Mutating a minibinder against a fungal ADP-ribose 1''-phosphate phosphatase

The target, ADP-ribose 1''-phosphate phosphatase from Basidiomycota: MADDHTSDQTDSTPVASEVQQHAVGGGAPDTTESLEPTKRASLSEKIEVWQGDITTLDVDVIVNAANNRLLGGAGVDGAIHRAAGPELKKECKTLGGCETGNAKITKGYNLPASHVIHAVGPIYDSDEVERVAKLLQSCYGVSLRLAVEAGLKSIAFPSISTGIYGYPIEDATPIALKTTREFLESEKGAHLDKVIFCVFSDEDKRVYEMLTPEYFPKHIEPVDTSHEAQKGEVVQESSPEATPDVTQQTAPSES

The starting binder, a 65-residue minibinder: QISPERIAFLFELLEVFFEKQEQKQERKGPNGKFDKEEALEELEEFLKKYVEDEEEIEFVMNYVQ

Here is the predicted structure of the unmutated complex.
Amino acid sequence: MADDHTSDQTDSTPVASEVQQHAVGGGAPDTTESLEPTKRASLSEKIEVWQGDITTLDVDVIVNAANNRLLGGAGVDGAIHRAAGPELKKECKTLGGCETGNAKITKGYNLPASHVIHAVGPIYDSDEVERVAKLLQSCYGVSLRLAVEAGLKSIAFPSISTGIYGYPIEDATPIALKTTREFLESEKGAHLDKVIFCVFSDEDKRVYEMLTPEYFPKHIEPVDTSHEAQKGEVVQESSPEATPDVTQQTAPSES
Amino acid sequence: QISPERIAFLFELLEVFFEKQEQKQERKGPNGKFDKEEALEELEEFLKKYVEDEEEIEFVMNYVQ
Repeated sequence: MADDHTSDQTDSTPVASEVQQHAVGGGAPDTTESLEPTKRASLSEKIEVWQGDITTLDVDVIVNAANNRLLGGAGVDGAIHRAAGPELKKECKTLGGCETGNAKITKGYNLPASHVIHAVGPIYDSDEVERVAKLLQSCYGVSLRLAVEAGLKSIAFPSISTGIYGYPIEDATPIALKTTREFLESEKGAHLDKVIFCVFSDEDKRVYEMLTPEYFPKHIEPVDTSHEAQKGEVVQESSPEATPDVTQQTAPSES
Repeated sequence: QISPERIAFLFELLEVFFEKQEQKQERKGPNGKFDKEEALEELEEFLKKYVEDEEEIEFVMNYVQ
């Protein structure tokens, strides 16, 4: 038992171990990387609001605003099935439908996109606002997760549920943006390079463009630059969802 | 002469309406009575929100009756 007599007492003072002995800590390779600017893309550089036909986008995956049967429908669903060709419906038949708030992935067939994620949004119910909000949030969250799990790096969303499902655009858009922001901040989200919000109408475009900066501000935060004159630059905290989280139910969407 | 694309849209719109009606019935509980005449009036008002062509509205209203 004399080994503890080493007066070292290091076993009794673990805090004094490597930390104080490595005050400079210069031996760690990560120290060098910490001193150089980390190439952190601003999340806003990953986001695009784009008005047009989602079936023309050359991204890895487009999201379909599907119904529970997954066998096609009107609107963007019909356009996706027409552009993909009949093999899409054949694959969708093997899926056995999809519950509201969930999504399933297929090949893209004749689309420029290699895959389609079929998300089933809620029909809006003004007496159940919290329930439909959670279901809509789930559509975005599940779709983003499926894309990353399939190794895909770019995704385009329609405005889910804001057509004939009646979700007001001003209420749906914050859900889409906040869910996407939170996913991109997560470890899984680091694998996504691009998220496009594909809007159809001028009104939807206006709402998305108005709200996007609140969730994706254009601040680039250089870390450990060689320029010591970087002090005094405004540092934004990631709390935009706290300030203008407006749940106003004023504008029904148009399909 | 309604195109097949418009017919598909109208039937999807009708399915959305029926789902809203079922949600309404669930809130009434097991003793709530279905009022067909009131539902038909509500359907026509719902269709006018998304359909401007009165012939298309009449097509749906005739189909459900």

The site is built mainly from target loops. One side presents R69 and A74, another runs from I123 through Y124 to the acidic D125 and D127, and a third loop supplies the hydrophobic I164 and Y165. The binder lays its first helix along this surface, with F9, E12, L13 and V16 gathered around the target's I164, joined by Y50 from helix 2.

All structures and outcomes here are computed, and no experiment backs them. Each mutant is made from the best design so far, called the parent. Mutations are always in the binder, and the residues they contact belong to the target.

Mutant 1. F18L+E19V+E22A+E58Q changes just one interface residue, E19, which rests on I123. The rest have no stable contact with the target. Our model suggests that these mutations leave recognition about the same, so the parent stays. V19 still rests on I123, which hints that this contact needs nonpolar atoms more than a charge.

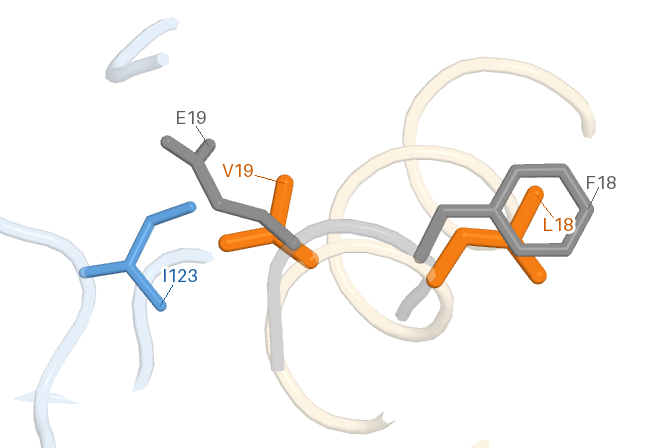
E19V and F18L beside target I123, with old side chains gray, new ones orange and target residues blue. Throughout, dashed lines are the polar contacts of just the one model drawn; a bond that most other predictions lack is treated as absent in the text.

Mutant 2. E12Y+L13K+V16I+E19Q alters the middle of helix 1. E12 hydrogen-bonds to the backbone of A74, E12 and L13 lie against I164, V16 touches I123, I164 and Y165, and E19 touches I123. Once these mutations are introduced, the predicted interaction weakens greatly, with no reliable placement of the binder. Losing the carboxylate at 12 and putting a charge beside I164 are both plausible causes.

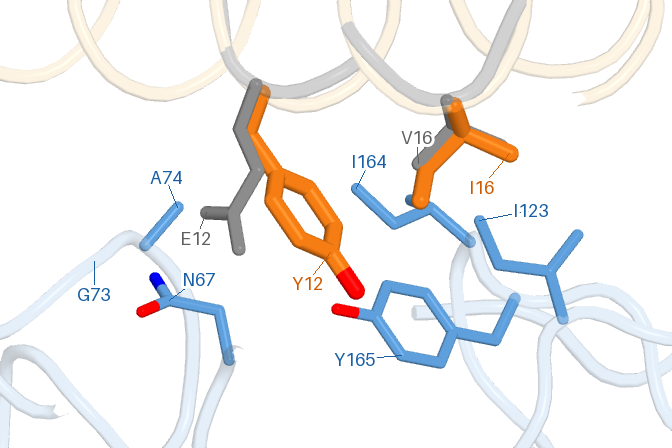
E12Y and V16I, laid onto the parent's pose, near target A74, I123, I164 and Y165.

Mutant 3. The binder is altered by L13F+K20M. In the parent, L13 contacts I164, while K20 leans on I123 and hydrogen-bonds to the backbone of Y124. The modelled grip is much loosened, and the pose becomes uncertain. Methionine cannot donate lysine's hydrogen bond, and phenylalanine may be too bulky at 13, but the two effects cannot be separated.

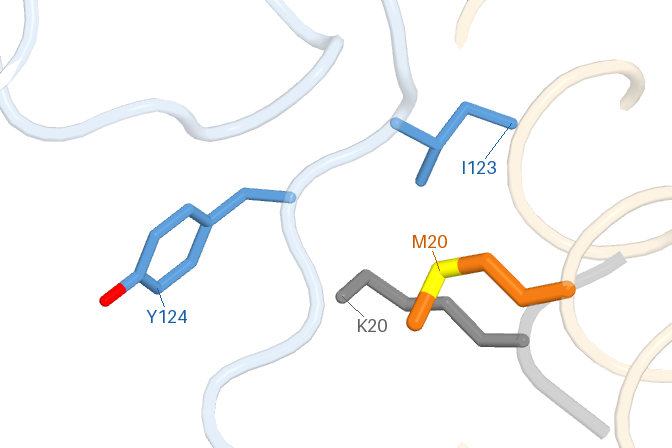
K20M with target I123 and Y124.

Mutant 4. F9S+L13V replaces two residues that cover I164, with F9 also touching A74. Against the target, this makes for a worse binder in the prediction. V13 still reaches I164, but S9 keeps only A74, and a new contact between the binder's E5 and R82 does not compensate. Smaller side chains probably bury less of I164.

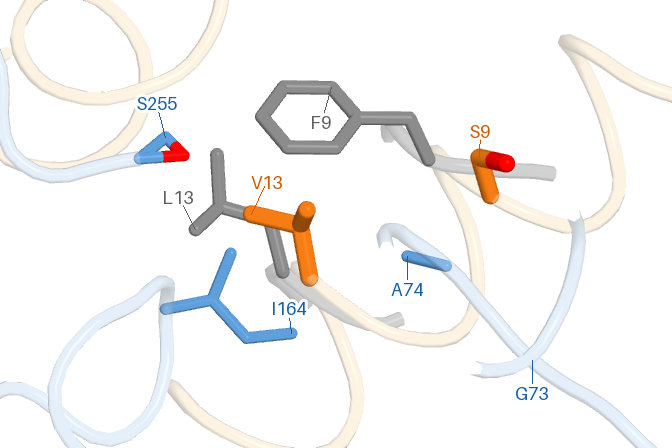
F9S and L13V near target G73, A74 and I164.

Mutant 5. F9S+E12L+R27K+K49F changes both F9 and E12, which meet A74 and I164. It also changes R27, which forms salt bridges with D125 and D127, and K49, which has no lasting contact. Set against the parent, this variant is predicted to be a far weaker binder, without a dependable pose. F9S has appeared in a milder loss already, so suspicion also falls on L12, which cannot hydrogen-bond through its side chain.

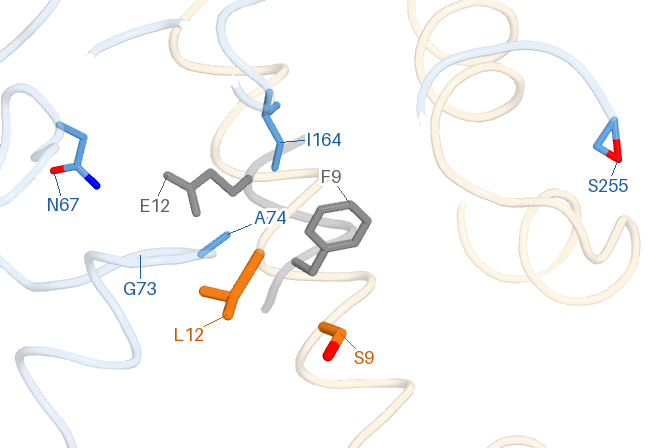
E12L and F9S near target N67, A74 and I164.

Mutant 6. In E19M+Q23R, the old E19 sits on I123, and Q23 only grazes I123, D125 and R131. Our model suggests that the pair enhances recognition, and this mutant becomes the parent. M19 keeps the I123 contact, while R23 forms a salt bridge with E128, despite lying near the like-charged R131. A more hydrophobic partner for I123 and a cation for this acidic stretch could both contribute.

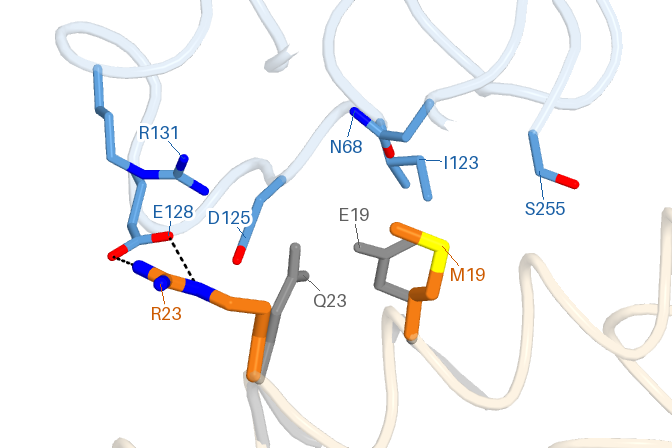
Q23R and E19M with target I123, D125, E128 and R131.

Mutant 7. E12R+R23A replaces the glutamate at A74 and I164 along with the arginine paired with E128. Once both are introduced, the computed interaction weakens sharply, and no convincing pose remains. Alanine cannot make the salt bridge, but the starting design managed without it. That makes the charge reversal at 12 the likelier culprit.

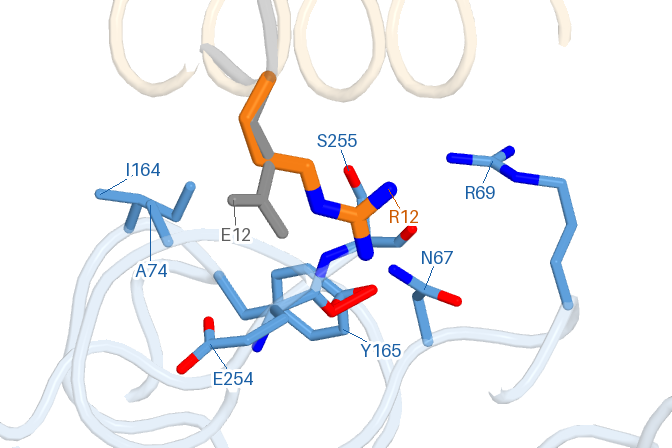
E12R, laid onto the parent's pose, near target N67, R69, A74 and I164.

Mutant 8. The binder is altered by E12N+Y50D, at two residues that touch I164, one also bonded to the A74 backbone. Its predicted grip is loosened a great deal. The binder shifts, N12 only brushes A74 and I164, and D50 makes no stable contact. The binder's R23 and R27 find new contacts with R131 and E128, respectively, but these apparently cannot replace the hydrogen bond and the packing around I164.

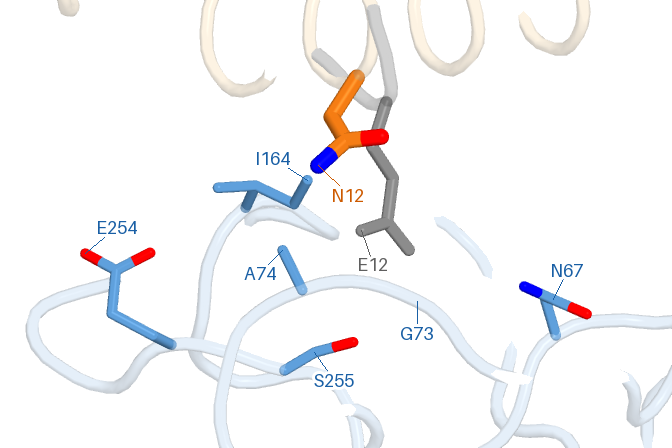
E12N near target N67, A74 and I164.

Mutant 9. E15Y+V16Y+R23M+Y50L touches much of the interface. E15 pairs with R69 and contacts S255, V16 nestles among I123, I164 and Y165, R23 pairs with E128, and Y50 meets I164. Against the target, this is expected to make a much worse binder, and its position cannot be modelled with confidence. The salt bridges from 15 and 23 become impossible, and tyrosine may not fit where valine did.

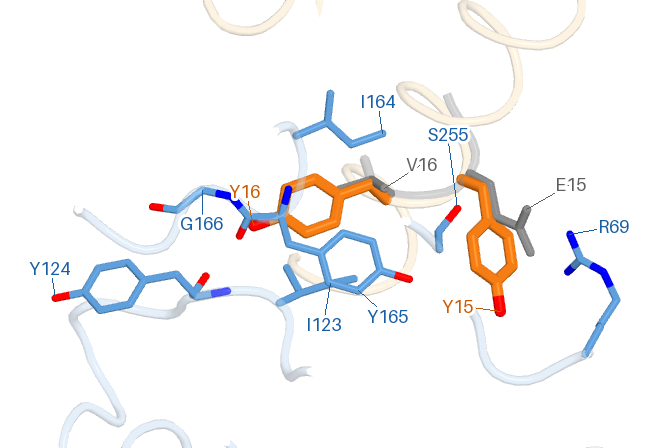
V16Y and E15Y, laid onto the parent's pose, near target R69, I123, I164 and Y165.

Mutant 10. E12G+E15R+M19Q+Y50F replaces the glutamates facing A74 and R69, the methionine on I123 and the tyrosine on I164. Compared with the parent, the variant is a far weaker binder in the model, again with no trustworthy pose. Glycine removes the hydrogen-bonding side chain and tends to destabilize helices, while R15 would be expected to repel R69.

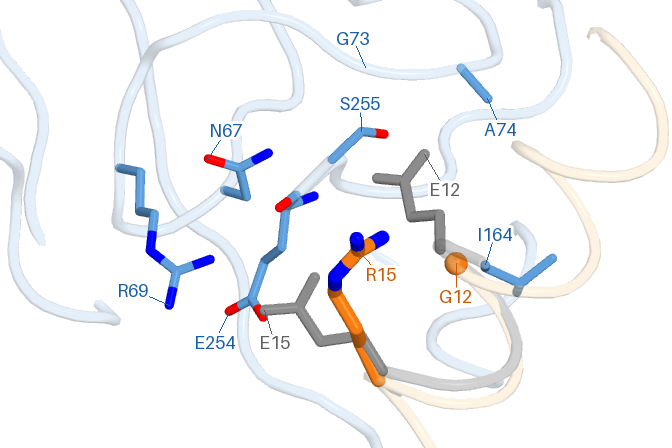
E12G and E15R near target N67, R69, A74 and I164.

Mutant 11. Q21L+R27K changes Q21, which has no stable target contact, and R27, which pairs with D125 and D127. Our model suggests that these mutations improve recognition, and they are carried forward. K27 keeps those salt bridges and also reaches E128, although the binder's K20 loses its bond to Y124. Lysine may suit the acidic cluster, or L21, still away from the target, may steady the helix. R27K was also in mutant 5, a reminder that a combination says little about each member.

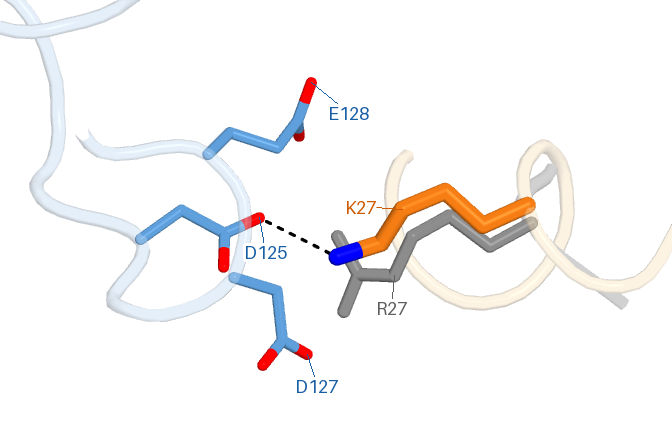
R27K with target D125, D127 and E128.

Mutant 12. Of the residues changed in A8T+F11Y+M19V+E58Q, only M19 has a persistent contact, with I123. Once these mutations are introduced, the predicted interaction strengthens, giving a new parent. T8 now touches G73, and V19 stays on I123. Elsewhere in the binder, E12 gains a hydrogen bond to N67, K20 regains the Y124 backbone but leaves I123, and R23 bonds to the I123 backbone. R23 and K27 give up their salt bridges to E128. A subtle reseating of the helix may explain the gain, though no single mutation can be credited.

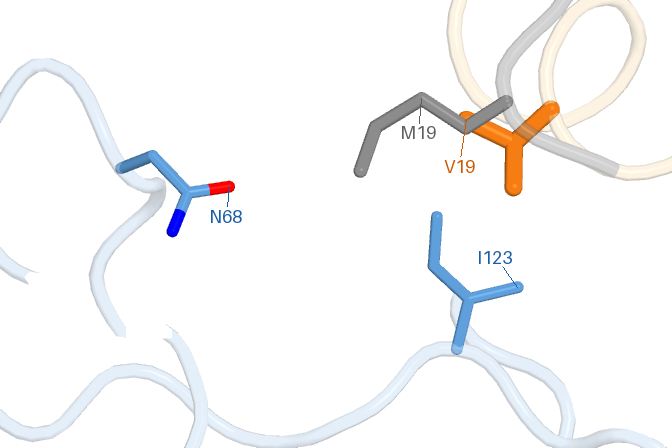
M19V with target N68 and I123.

Mutant 13. The binder is altered by F9Y+L13I+E15L+K27Q. F9 covers A74 and I164, L13 meets I164, E15 pairs with R69, and K27 pairs with D125 and D127. The computed grip is greatly loosened. Y9 and I13 keep the old contacts, but L15 makes none and Q27 manages only a hydrogen bond to D127. The binder's R23 also stops packing against I123. Losing salt bridges on both flanks is the most likely explanation.

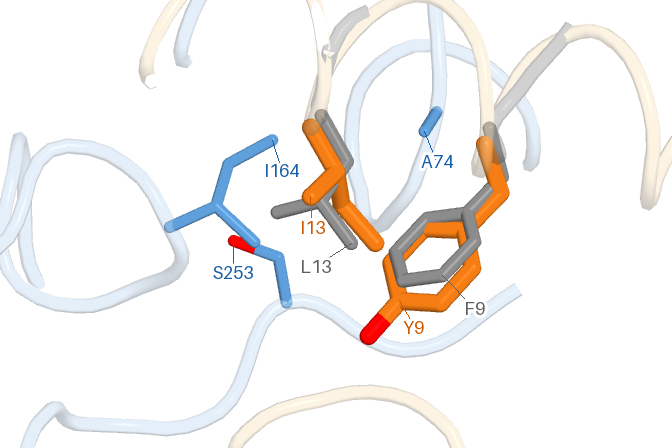
F9Y and L13I near target A74 and I164, with the parent laid onto the new pose.

Mutant 14. E12A+R23Y changes two well-connected residues. E12 bonds to N67 and A74 and lies against I164, while R23 bonds to the backbones of I123 and Y124 and pairs with D125. Against the target, this makes for a much worse binder, as modelled. A12 scarcely reaches A74 or I164. Y23 keeps the I123 bond and rests on D125, but lacks the Y124 bond and the salt bridge. The more complete loss at 12 may matter most.

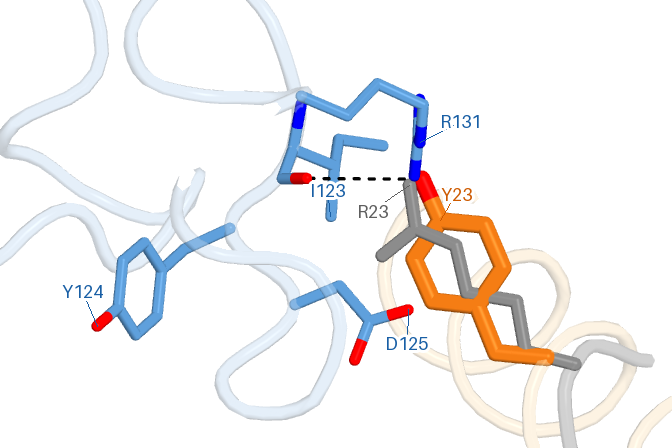
R23Y with target I123, Y124, D125 and R131.

Mutant 15. T8Y+L13S+R23Y+Y50N replaces T8 on G73, R23 along the stretch from I123 to D125, and L13 and Y50 on I164. Set against the parent, this variant is predicted to bind far more weakly, and it finds no reliable pose. Small polar residues at 13 and 50 would cover I164 poorly, and a tyrosine at 8 might crowd G73.

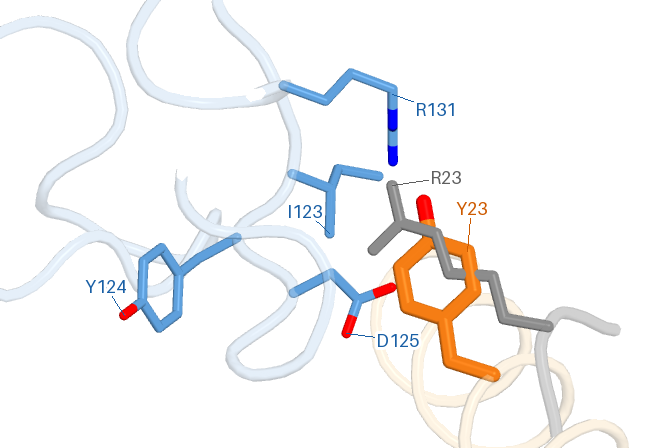
R23Y beside target I123, Y124, D125 and R131.

Mutant 16. E12D+R23W+N31G+Y50F changes E12 at N67, A74 and I164, R23 along I123 to D125, and Y50 on I164, plus the loop residue N31, which has no stable contact. Our model suggests that recognition is essentially unaffected, and the parent is retained. D12 loses N67 and I164 but keeps the A74 backbone bond, W23 lies across I123, Y124 and D125, and F50 still meets I164. Among the replacements tried at 12, only this one preserves the carboxylate, and only this one avoids a large loss. Tryptophan's broad face may make up for arginine's polar bonds.

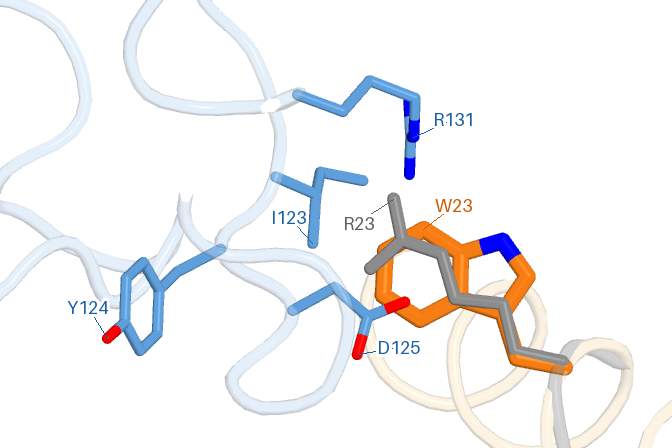
R23W with target I123, Y124, D125 and R131.

The best design is mutant 12, which differs from the start by A8T+F11Y+E19V+Q21L+Q23R+R27K+E58Q. Its modelled interface is confident, and it is predicted to bind far better than the starting binder.

Its sequence: QISPERITFLYELLEVFFVKLERKQEKKGPNGKFDKEEALEELEEFLKKYVEDEEEIQFVMNYVQ

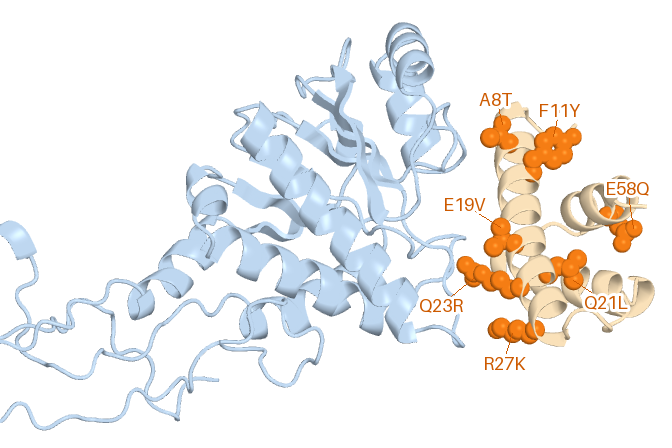
The final complex, with the target pale blue, the binder pale orange and side chains that differ from the start as orange spheres.

The predictions favor a hydrophobic center on the binder, flanked by matched charges. F9, L13, V16 and an aromatic residue at 50 cover the target's I164, while valine or methionine at 19 suits I123 and T8 adds a contact with G73. Position 12 appears to need a carboxylate that can hydrogen-bond to the backbone of A74, with glutamate also reaching N67.

On the flanks, the favored arrangement is an acid at 15 for the target's R69, lysine at 20 for the Y124 backbone, and a cation at 27 for D125 and D127. Arginine serves at 23, though tryptophan is tolerated in one combination.

The predictions argue against removing the acid at 12, giving up the salt bridges at 15 and 27 together, or surrounding I164 with small or polar residues. Larger side chains at 13 and 16 also look risky. Since every mutant carries several mutations, each of these preferences is an inference from the overall pattern.